The target is an AAA ATPase from Bacillota.

Target sequence: MESDLSCEICPNCGTKQIMVLEILGRSRKVHVRCQCKSEIYEQERKDERQKQQQHRLERLRSYSLMDEKFRHCTFENWNRTKENEKLYRLGKKYCDEWSRLKSENVGLLLWGPPGTGKTYLSSCIANTLLEELIPVIAISSIGILNRIKSTYGSYGQEGEVEIINSMKNAALLVLDDLGAENNTEWSQEKLYEMIDSRYRLEKPMIVTTNLSLQQLKNKLTGRDGVSRTYDRLMEMCIPVEVQDTSKRAEAGRGKTMLLRSLLQE

Starting minibinder sequence: MSIRQEMARETHKEVLENARLAYEEYQEAKKNGDKERMKELREIMQEKLDHYDVLAIFFGLPIDQEAYEKYMEAVLQENQ

Predicted structure:
Amino acid sequence: MESDLSCEICPNCGTKQIMVLEILGRSRKVHVRCQCKSEIYEQERKDERQKQQQHRLERLRSYSLMDEKFRHCTFENWNRTKENEKLYRLGKKYCDEWSRLKSENVGLLLWGPPGTGKTYLSSCIANTLLEELIPVIAISSIGILNRIKSTYGSYGQEGEVEIINSMKNAALLVLDDLGAENNTEWSQEKLYEMIDSRYRLEKPMIVTTNLSLQQLKNKLTGRDGVSRTYDRLMEMCIPVEVQDTSKRAEAGRGKTMLLRSLLQE
Amino acid sequence: MSIRQEMARETHKEVLENARLAYEEYQEAKKNGDKERMKELREIMQEKLDHYDVLAIFFGLPIDQEAYEKYMEAVLQENQ
Repeated sequence: MESDLSCEICPNCGTKQIMVLEILGRSRKVHVRCQCKSEIYEQERKDERQKQQQHRLERLRSYSLMDEKFRHCTFENWNRTKENEKLYRLGKKYCDEWSRLKSENVGLLLWGPPGTGKTYLSSCIANTLLEELIPVIAISSIGILNRIKSTYGSYGQEGEVEIINSMKNAALLVLDDLGAENNTEWSQEKLYEMIDSRYRLEKPMIVTTNLSLQQLKNKLTGRDGVSRTYDRLMEMCIPVEVQDTSKRAEAGRGKTMLLRSLLQE
Repeated sequence: MSIRQEMARETHKEVLENARLAYEEYQEAKKNGDKERMKELREIMQEKLDHYDVLAIFFGLPIDQEAYEKYMEAVLQENQ
């Protein structure tokens, strides 16, 4: 031991660094780690775990496809009002009950007029689950279709499969602004394929739309009059309207107040 | 009961209550002869009842037939 007699007590924490043991009838001095060095060792291990968790979180965020403007949407940043309190509580409950909701494949279909906080809520849920190291993908319906199109020129079928597989495998898929896309055979096919894959794999979705339930059903009904995609959504998702009756009567004033309350950071 | 059924049942009750509130506002607008407000509230009630129906159908929830028929009758009378 390189320590001299002055190091018998750790000068920093006061821990006795010398233990006297009897081995084979002889007393021997053995150096032991002081309390402050044990605390440093445990802190270093904790710091390494935190670095690994932060690295994993950053990878999950980069894979989330989430628009940068929504990354700061958190329940901590939520400006709670009487008008949005039920929506806040719904979002918190979804996150708090995530294990049950995942196991039962329970999603949400948030519908109602624009500017009522649907995307803000879905982003808060996504960011909360990402912080818990849960794989979440959050993308608009138009965004998903554009990404698929953009891969056709180089690795077309493989690029499309990679995007589809990512969405099949995410623990939660947030599909924003469904119904805003052009209504083509191709877009309907790709949206159905995505939704049906989630249905069969029993992986939940949160969907937002600015359409009413009837308008959404009409948009998702094929030429044969069959509403396969709409029916799949209703089987996976609990439809929740984001707006009450009195708020519609005061739509201009109420929407302005809600938007202002959600966007004030 | 599953959390799916719990959340659907809770939402279903809230939707009916919101339809009832819209119906009460409709009756007041009718008393005042406010035809533009009546039209707006009939649209609101229709959306609430559509939502109520979707929850009942896809989650197997019971319908309050007396309330449903009362609110739907108000919605359908708009064509007069």

All structures and binding effects described here were predicted, and none was measured.

The first mutant, H12Q, replaced a histidine in the binder's first helix that had no lasting contact with the target. Compared with the starting design, the predicted outcome for binding was a gain. Gln12 made no lasting contact either, although the binder's Phe59 now rested against the target's Pro239. The effect may have been indirect, perhaps through the way the helices settled together. This mutant became the working design.

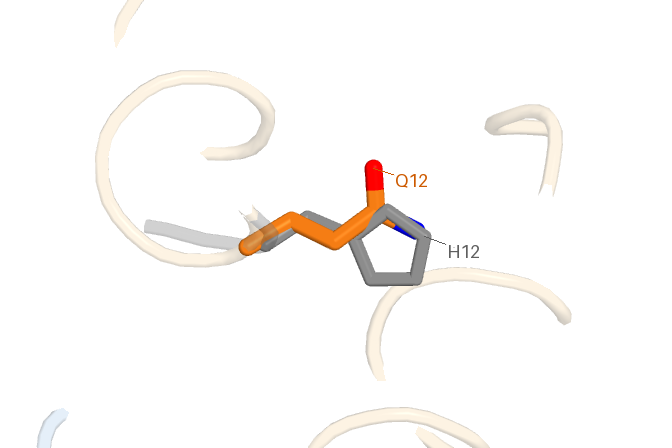
H12Q, with the old side chain in gray and the new one in orange; target residues, blue in the close-ups, are too distant to appear here. Here and below, any dashes link polar atoms that lie close in one sampled model; a bond that most other predictions lack is treated as absent in the text.

H51M changed a histidine in the second helix that lay against the target's Trp111, Leu213, Pro239 and Val240 and hydrogen-bonded to the backbone of Pro239. Set against this mutant, the working design was predicted to be the better binder by far. The mutant could not be placed reliably on the target. Methionine is flexible and has no side-chain hydrogen bond donor, so it probably could not reproduce the fit of a compact, polar ring.

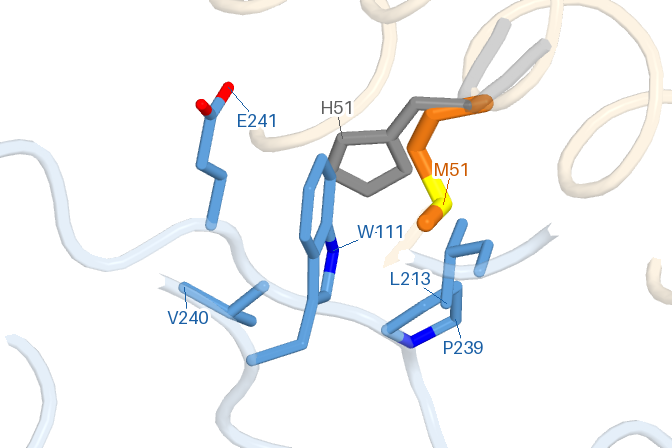
H51M overlaid on the working design's pose, with the target's Trp111, Leu213, Pro239, Val240 and Glu241.

H51F put phenylalanine in place of the same histidine, beside the target's Trp111 and Pro239. Predicted affinity stood far below that of the working design, and no dependable binding pose emerged. A ring alone was apparently not enough: phenylalanine is larger than histidine and, like methionine, cannot donate a side-chain hydrogen bond to the target's backbone. His51 stayed.

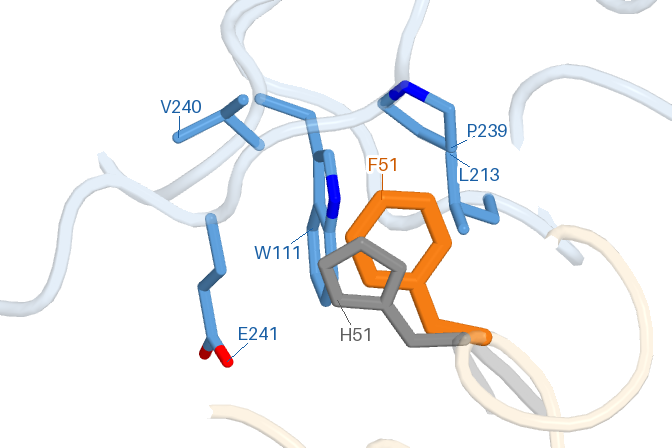
H51F overlaid on the working design's pose, among the target's Trp111, Leu213, Pro239, Val240 and Glu241.

Farther along the second helix, F58P replaced a phenylalanine that leaned on the target's Asp231, Met234 and Glu235. Taken on its own, the substitution appeared to strongly disfavor binding in the prediction, and it was dropped. The mutant's position on the target was uncertain. Proline removes the broad aromatic surface and also interrupts a helix's backbone hydrogen bonding, and either could have contributed.

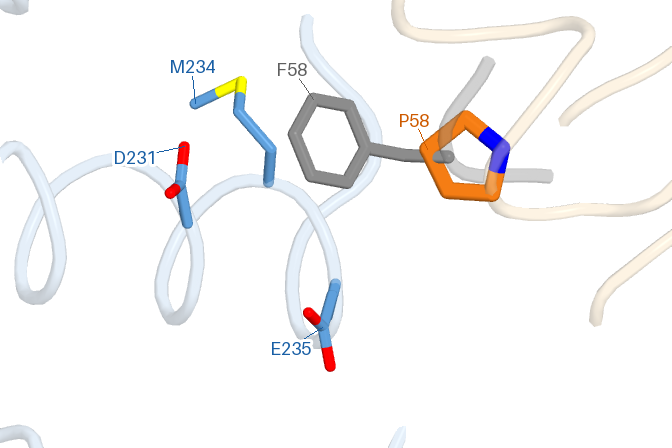
F58P beside the target's Asp231, Met234 and Glu235.

I3Y altered the start of the first helix, where Ile3 nestled among the target's Glu97, Arg100, Leu101 and Glu104 and made a backbone hydrogen bond to Glu104. The computed outcome, relative to the working design, was a large loss of binding. There was no trustworthy pose from which to read new contacts, but tyrosine may simply have been too bulky for a spot that accommodated isoleucine. Ile3 was kept.

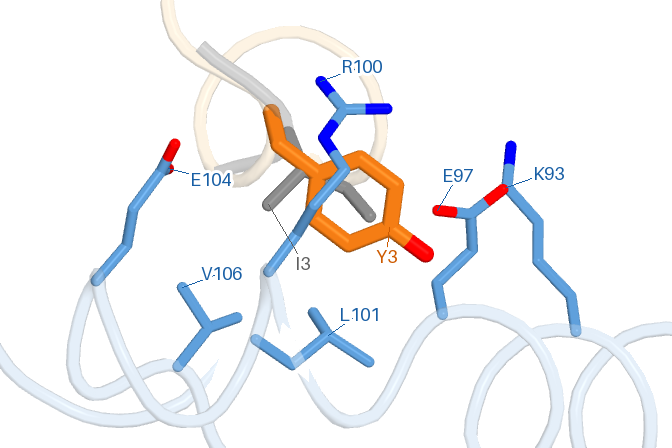
I3Y overlaid on the working design's pose, with the target's Lys93, Glu97, Arg100, Leu101, Glu104 and Val106.

E47D shortened an acidic side chain in the second helix that sat near another negative charge, the target's Glu241. The working design was expected to remain much the better binder, and Glu47 stayed. The mutant had no well-defined placement. Aspartate keeps the negative charge while offering less reach and a weaker preference for helices, which may have mattered, though the contacts did not explain so large an effect.

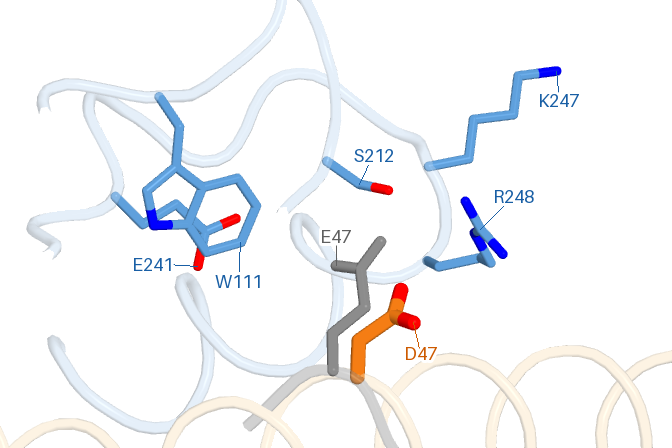
E47D with the target's Trp111, Ser212, Glu241, Lys247 and Arg248.

F58I exchanged the binder's ring against the target's Asp231, Met234 and Glu235 for a branched aliphatic side chain. Modelled affinity fell far below that of the working design, and the mutant, with no convincing pose, was set aside. Since isoleucine is hydrophobic and does not break a helix as proline does, the likely common cause was the loss of phenylalanine's reach and flat face.

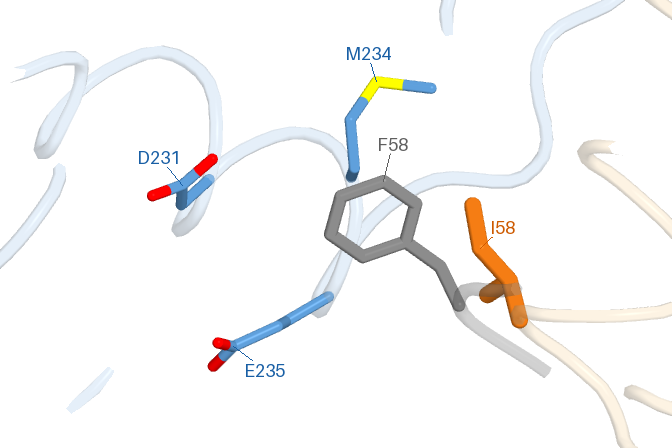
F58I beside the target's Asp231, Met234 and Glu235.

A8S added a hydroxyl to a first-helix alanine that only grazed the target's Ile238. By itself, the substitution was predicted to disfavor binding, and it was not kept. Ser8 grazed Ile238 in much the same way, so the contacts offered little explanation. Serine's lower helix propensity, or the cost of putting a polar group near a hydrophobic side chain, could have been responsible.

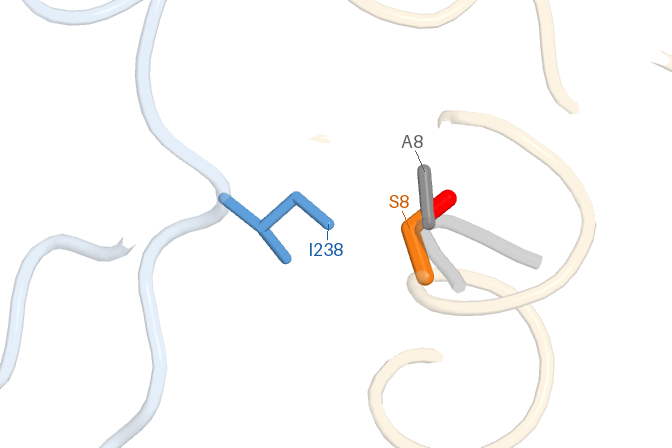
A8S next to the target's Ile238.

S2E changed the loop residue just ahead of the first helix, where serine lightly brushed the target's Arg100 and Glu104. Against the working design, the predicted result was a large loss, and Ser2 stayed. The binding pose became unreliable. Glutamate might have been repelled by the target's Glu104, despite the arginine nearby. Serine also often caps the start of a helix, a role that glutamate fills less well.

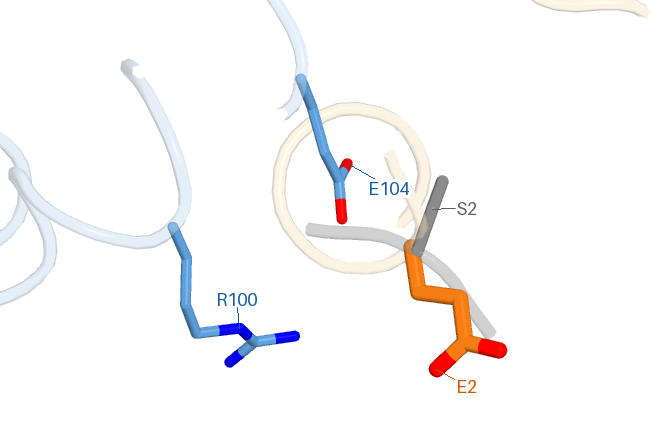
S2E overlaid on the working design's pose, near the target's Arg100 and Glu104.

T11V swapped a hydroxyl for a methyl group in the first helix, where Thr11 rested on the target's Ile238. With this substitution, the mutant was predicted to outperform the working design. Val11 touched both Ile238 and Val240 of the target. Elsewhere, the binder's Ala8 settled against Ile238, and its Glu14 formed a salt bridge with the target's Lys86. Valine has nearly the shape of threonine but is entirely nonpolar, which probably suited these hydrophobic strand residues. T11V joined H12Q in the working design.

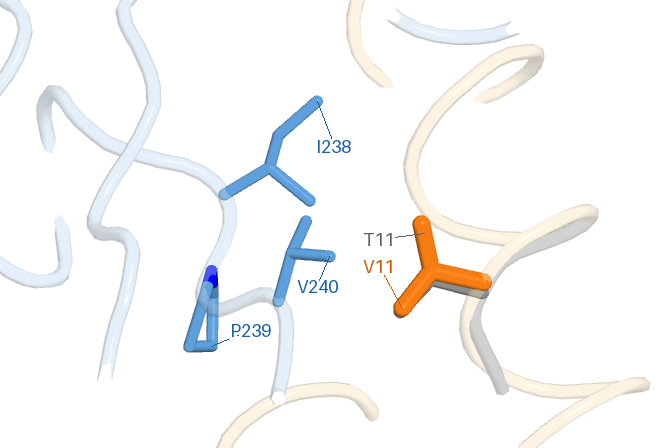
T11V with the target's Ile238, Pro239 and Val240.

V54D introduced a negative charge in the second helix, where Val54 lay against the target's Met234. Predicted affinity stood far below that of the working design. Asp54 only skimmed the target's Leu213, Tyr230 and Met234. The binder's Phe58 lost contact with the target's Asp231, while its Asn18 picked up the target's Asp244. A carboxylate is costly to strip of water, and this largely hydrophobic patch probably offered little in return. Val54 was retained.

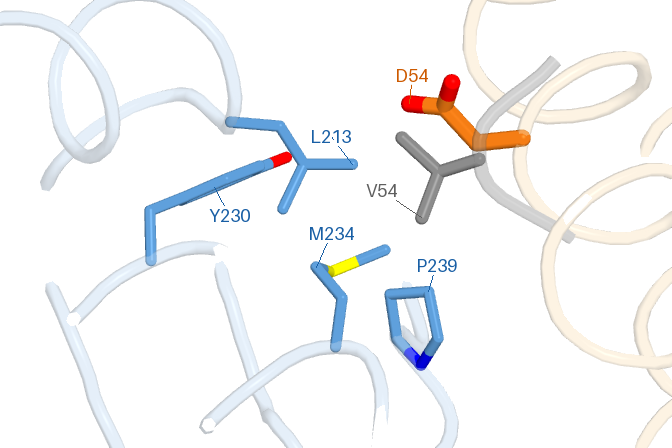
V54D among the target's Leu213, Tyr230, Met234 and Pro239.

F58K placed a lysine where the binder's phenylalanine met the target's Asp231, Met234 and Glu235. Taken alone, it appeared to weigh heavily against modelled binding and was discarded. Lys58 made only glancing contact with Met234 and formed no salt bridge with either acidic neighbor. The binder's His51 also lost the target's Leu213, and its Val54 lost Met234. Together with proline and isoleucine, lysine suggested that this site depended on broad aromatic packing, which a complementary charge could not replace.

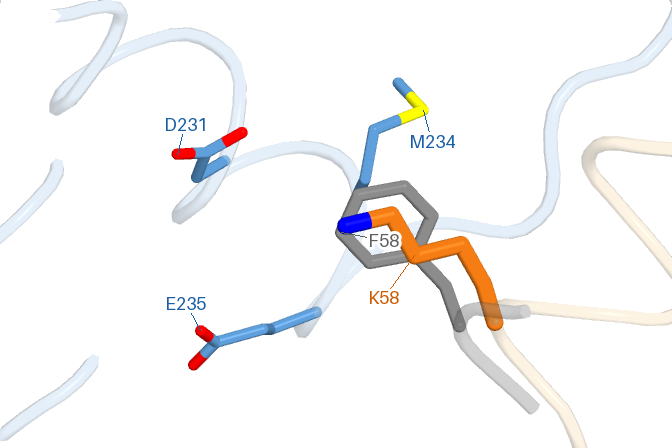
F58K beside the target's Asp231, Met234 and Glu235.

I57R replaced a second-helix isoleucine that had no persistent contact with the target. With the working design as the comparison, the computed binding outcome was a gain. Arg57 had no persistent contact either, so the interface did not explain the result. One possibility is that a charged, helix-friendly residue suited this part of the binder better than a hydrophobic one. The working design now carried T11V/H12Q/I57R.

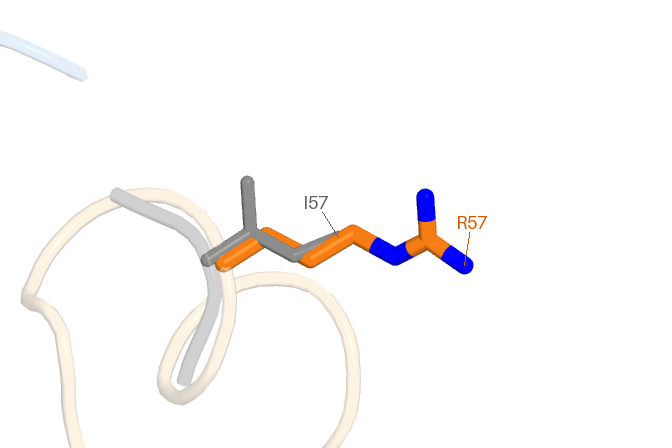
I57R, with no target residue near enough to be drawn.

V54I slightly enlarged the binder's valine that touched the target's Met234. The mutant was expected to roughly match the working design as a binder. Ile54 leaned on the target's Leu213 instead. The binder's Met7 gained contacts with the target's Lys93 and Tyr94, while its Phe58 lost the target's Asp231. These shifts may have cancelled out, and the contrast with aspartate suggested that being nonpolar mattered more here than exact size. Valine stayed.

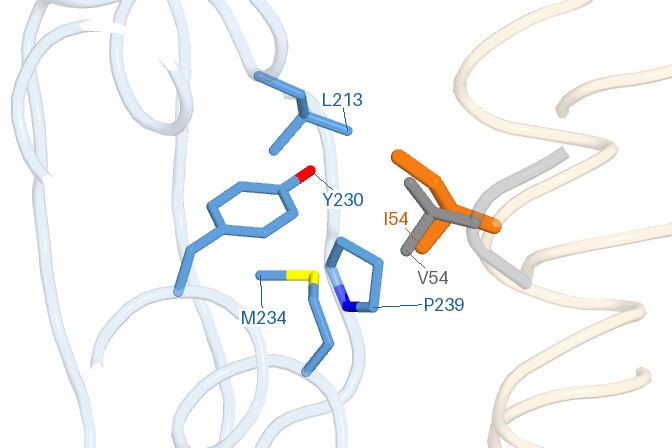
V54I among the target's Leu213, Tyr230, Met234 and Pro239.

R37L removed a positive charge from the second helix, at a position with no stable target contact in the working design. Predicted affinity stood about level with that design's. Leu37 reached the target's Arg253. The binder's Ile44 touched the target's Thr245, its Lys48 hydrogen-bonded to that threonine, and its Glu47 formed a salt bridge with the target's Arg248. These extra contacts, outside the main site, apparently added little, and the substitution was not carried forward.

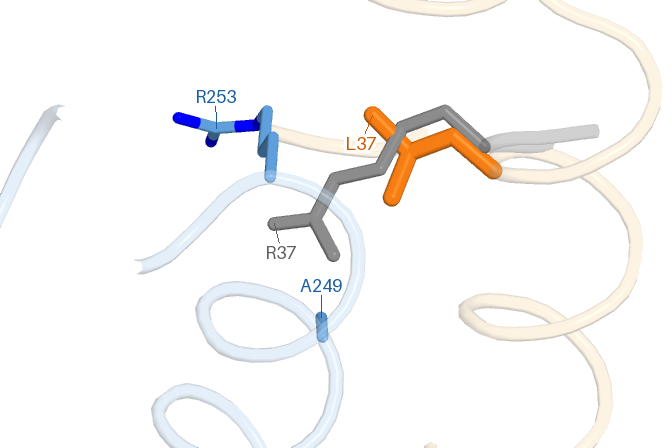
R37L with the target's Ala249 and Arg253.

E40D shortened a second-helix glutamate that did not consistently touch the target. On its own, the substitution appeared neutral for predicted binding. Asp40 likewise found no steady partner, and the binder's Glu14 lost its packing against the target's Lys86. Keeping the same charge away from the interface probably made this an easy change to tolerate. The working design kept Glu40.

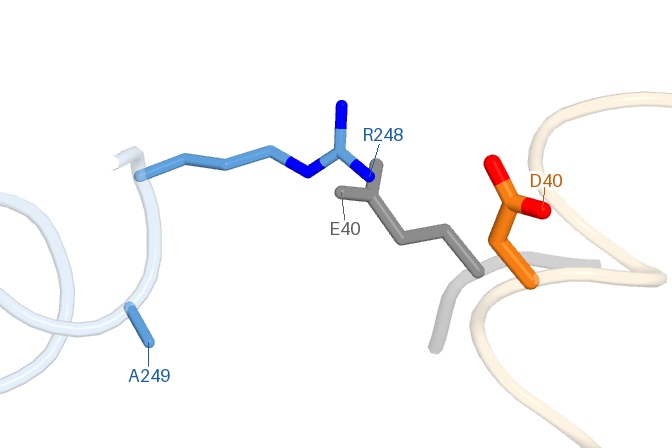
E40D with the target's Arg248 and Ala249.

The best design overall was T11V/H12Q/I57R. It was predicted to bind far better than the starting design, and its interface was modelled with confidence.

Final sequence: MSIRQEMAREVQKEVLENARLAYEEYQEAKKNGDKERMKELREIMQEKLDHYDVLARFFGLPIDQEAYEKYMEAVLQENQ

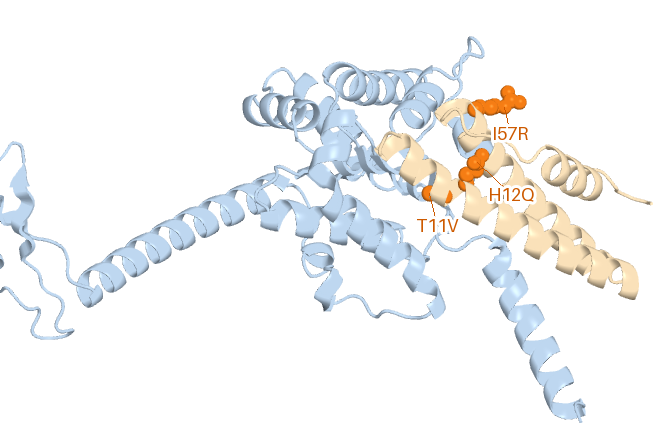
The final complex, with the target in pale blue, the binder in pale orange and the side chains of T11V/H12Q/I57R as orange spheres.

For this target, the predictions favored a binder that covers the strand residues Ile238, Pro239 and Val240 and the nearby helical Met234 with mostly nonpolar side chains. On the binder's first helix, that meant alanine over serine at position 8 and valine over threonine at position 11. On the second, it meant valine or isoleucine at 54 and phenylalanine at 58, with Leu55 and Phe59 adding contacts that were never varied. The binder's His51 combined close packing with a hydrogen bond to the target's backbone, and neither hydrophobic replacement could stand in for it.

At the binder's N-terminus, the predictions favored keeping Ser2 and Ile3 beside the target helix bearing Arg100 and Glu104. The binder's Arg4 supplied hydrogen bonds, and salt bridges linked its Glu6, Glu10, Glu14 and Lys48 to the target's Arg100, Lys93, Lys86 and Glu241, respectively, although their individual value was untested. Away from direct contact, the binder's Gln12 and Arg57 were preferred for reasons that remained unclear.

The binder changes to avoid, by these predictions, were an acidic residue at 2 or 54, a bulky tyrosine at 3, shortening Glu47, and giving up either His51 or the aromatic ring at 58. Matching the shape and polarity of the main patch appeared to count for more than adding contacts at its edge.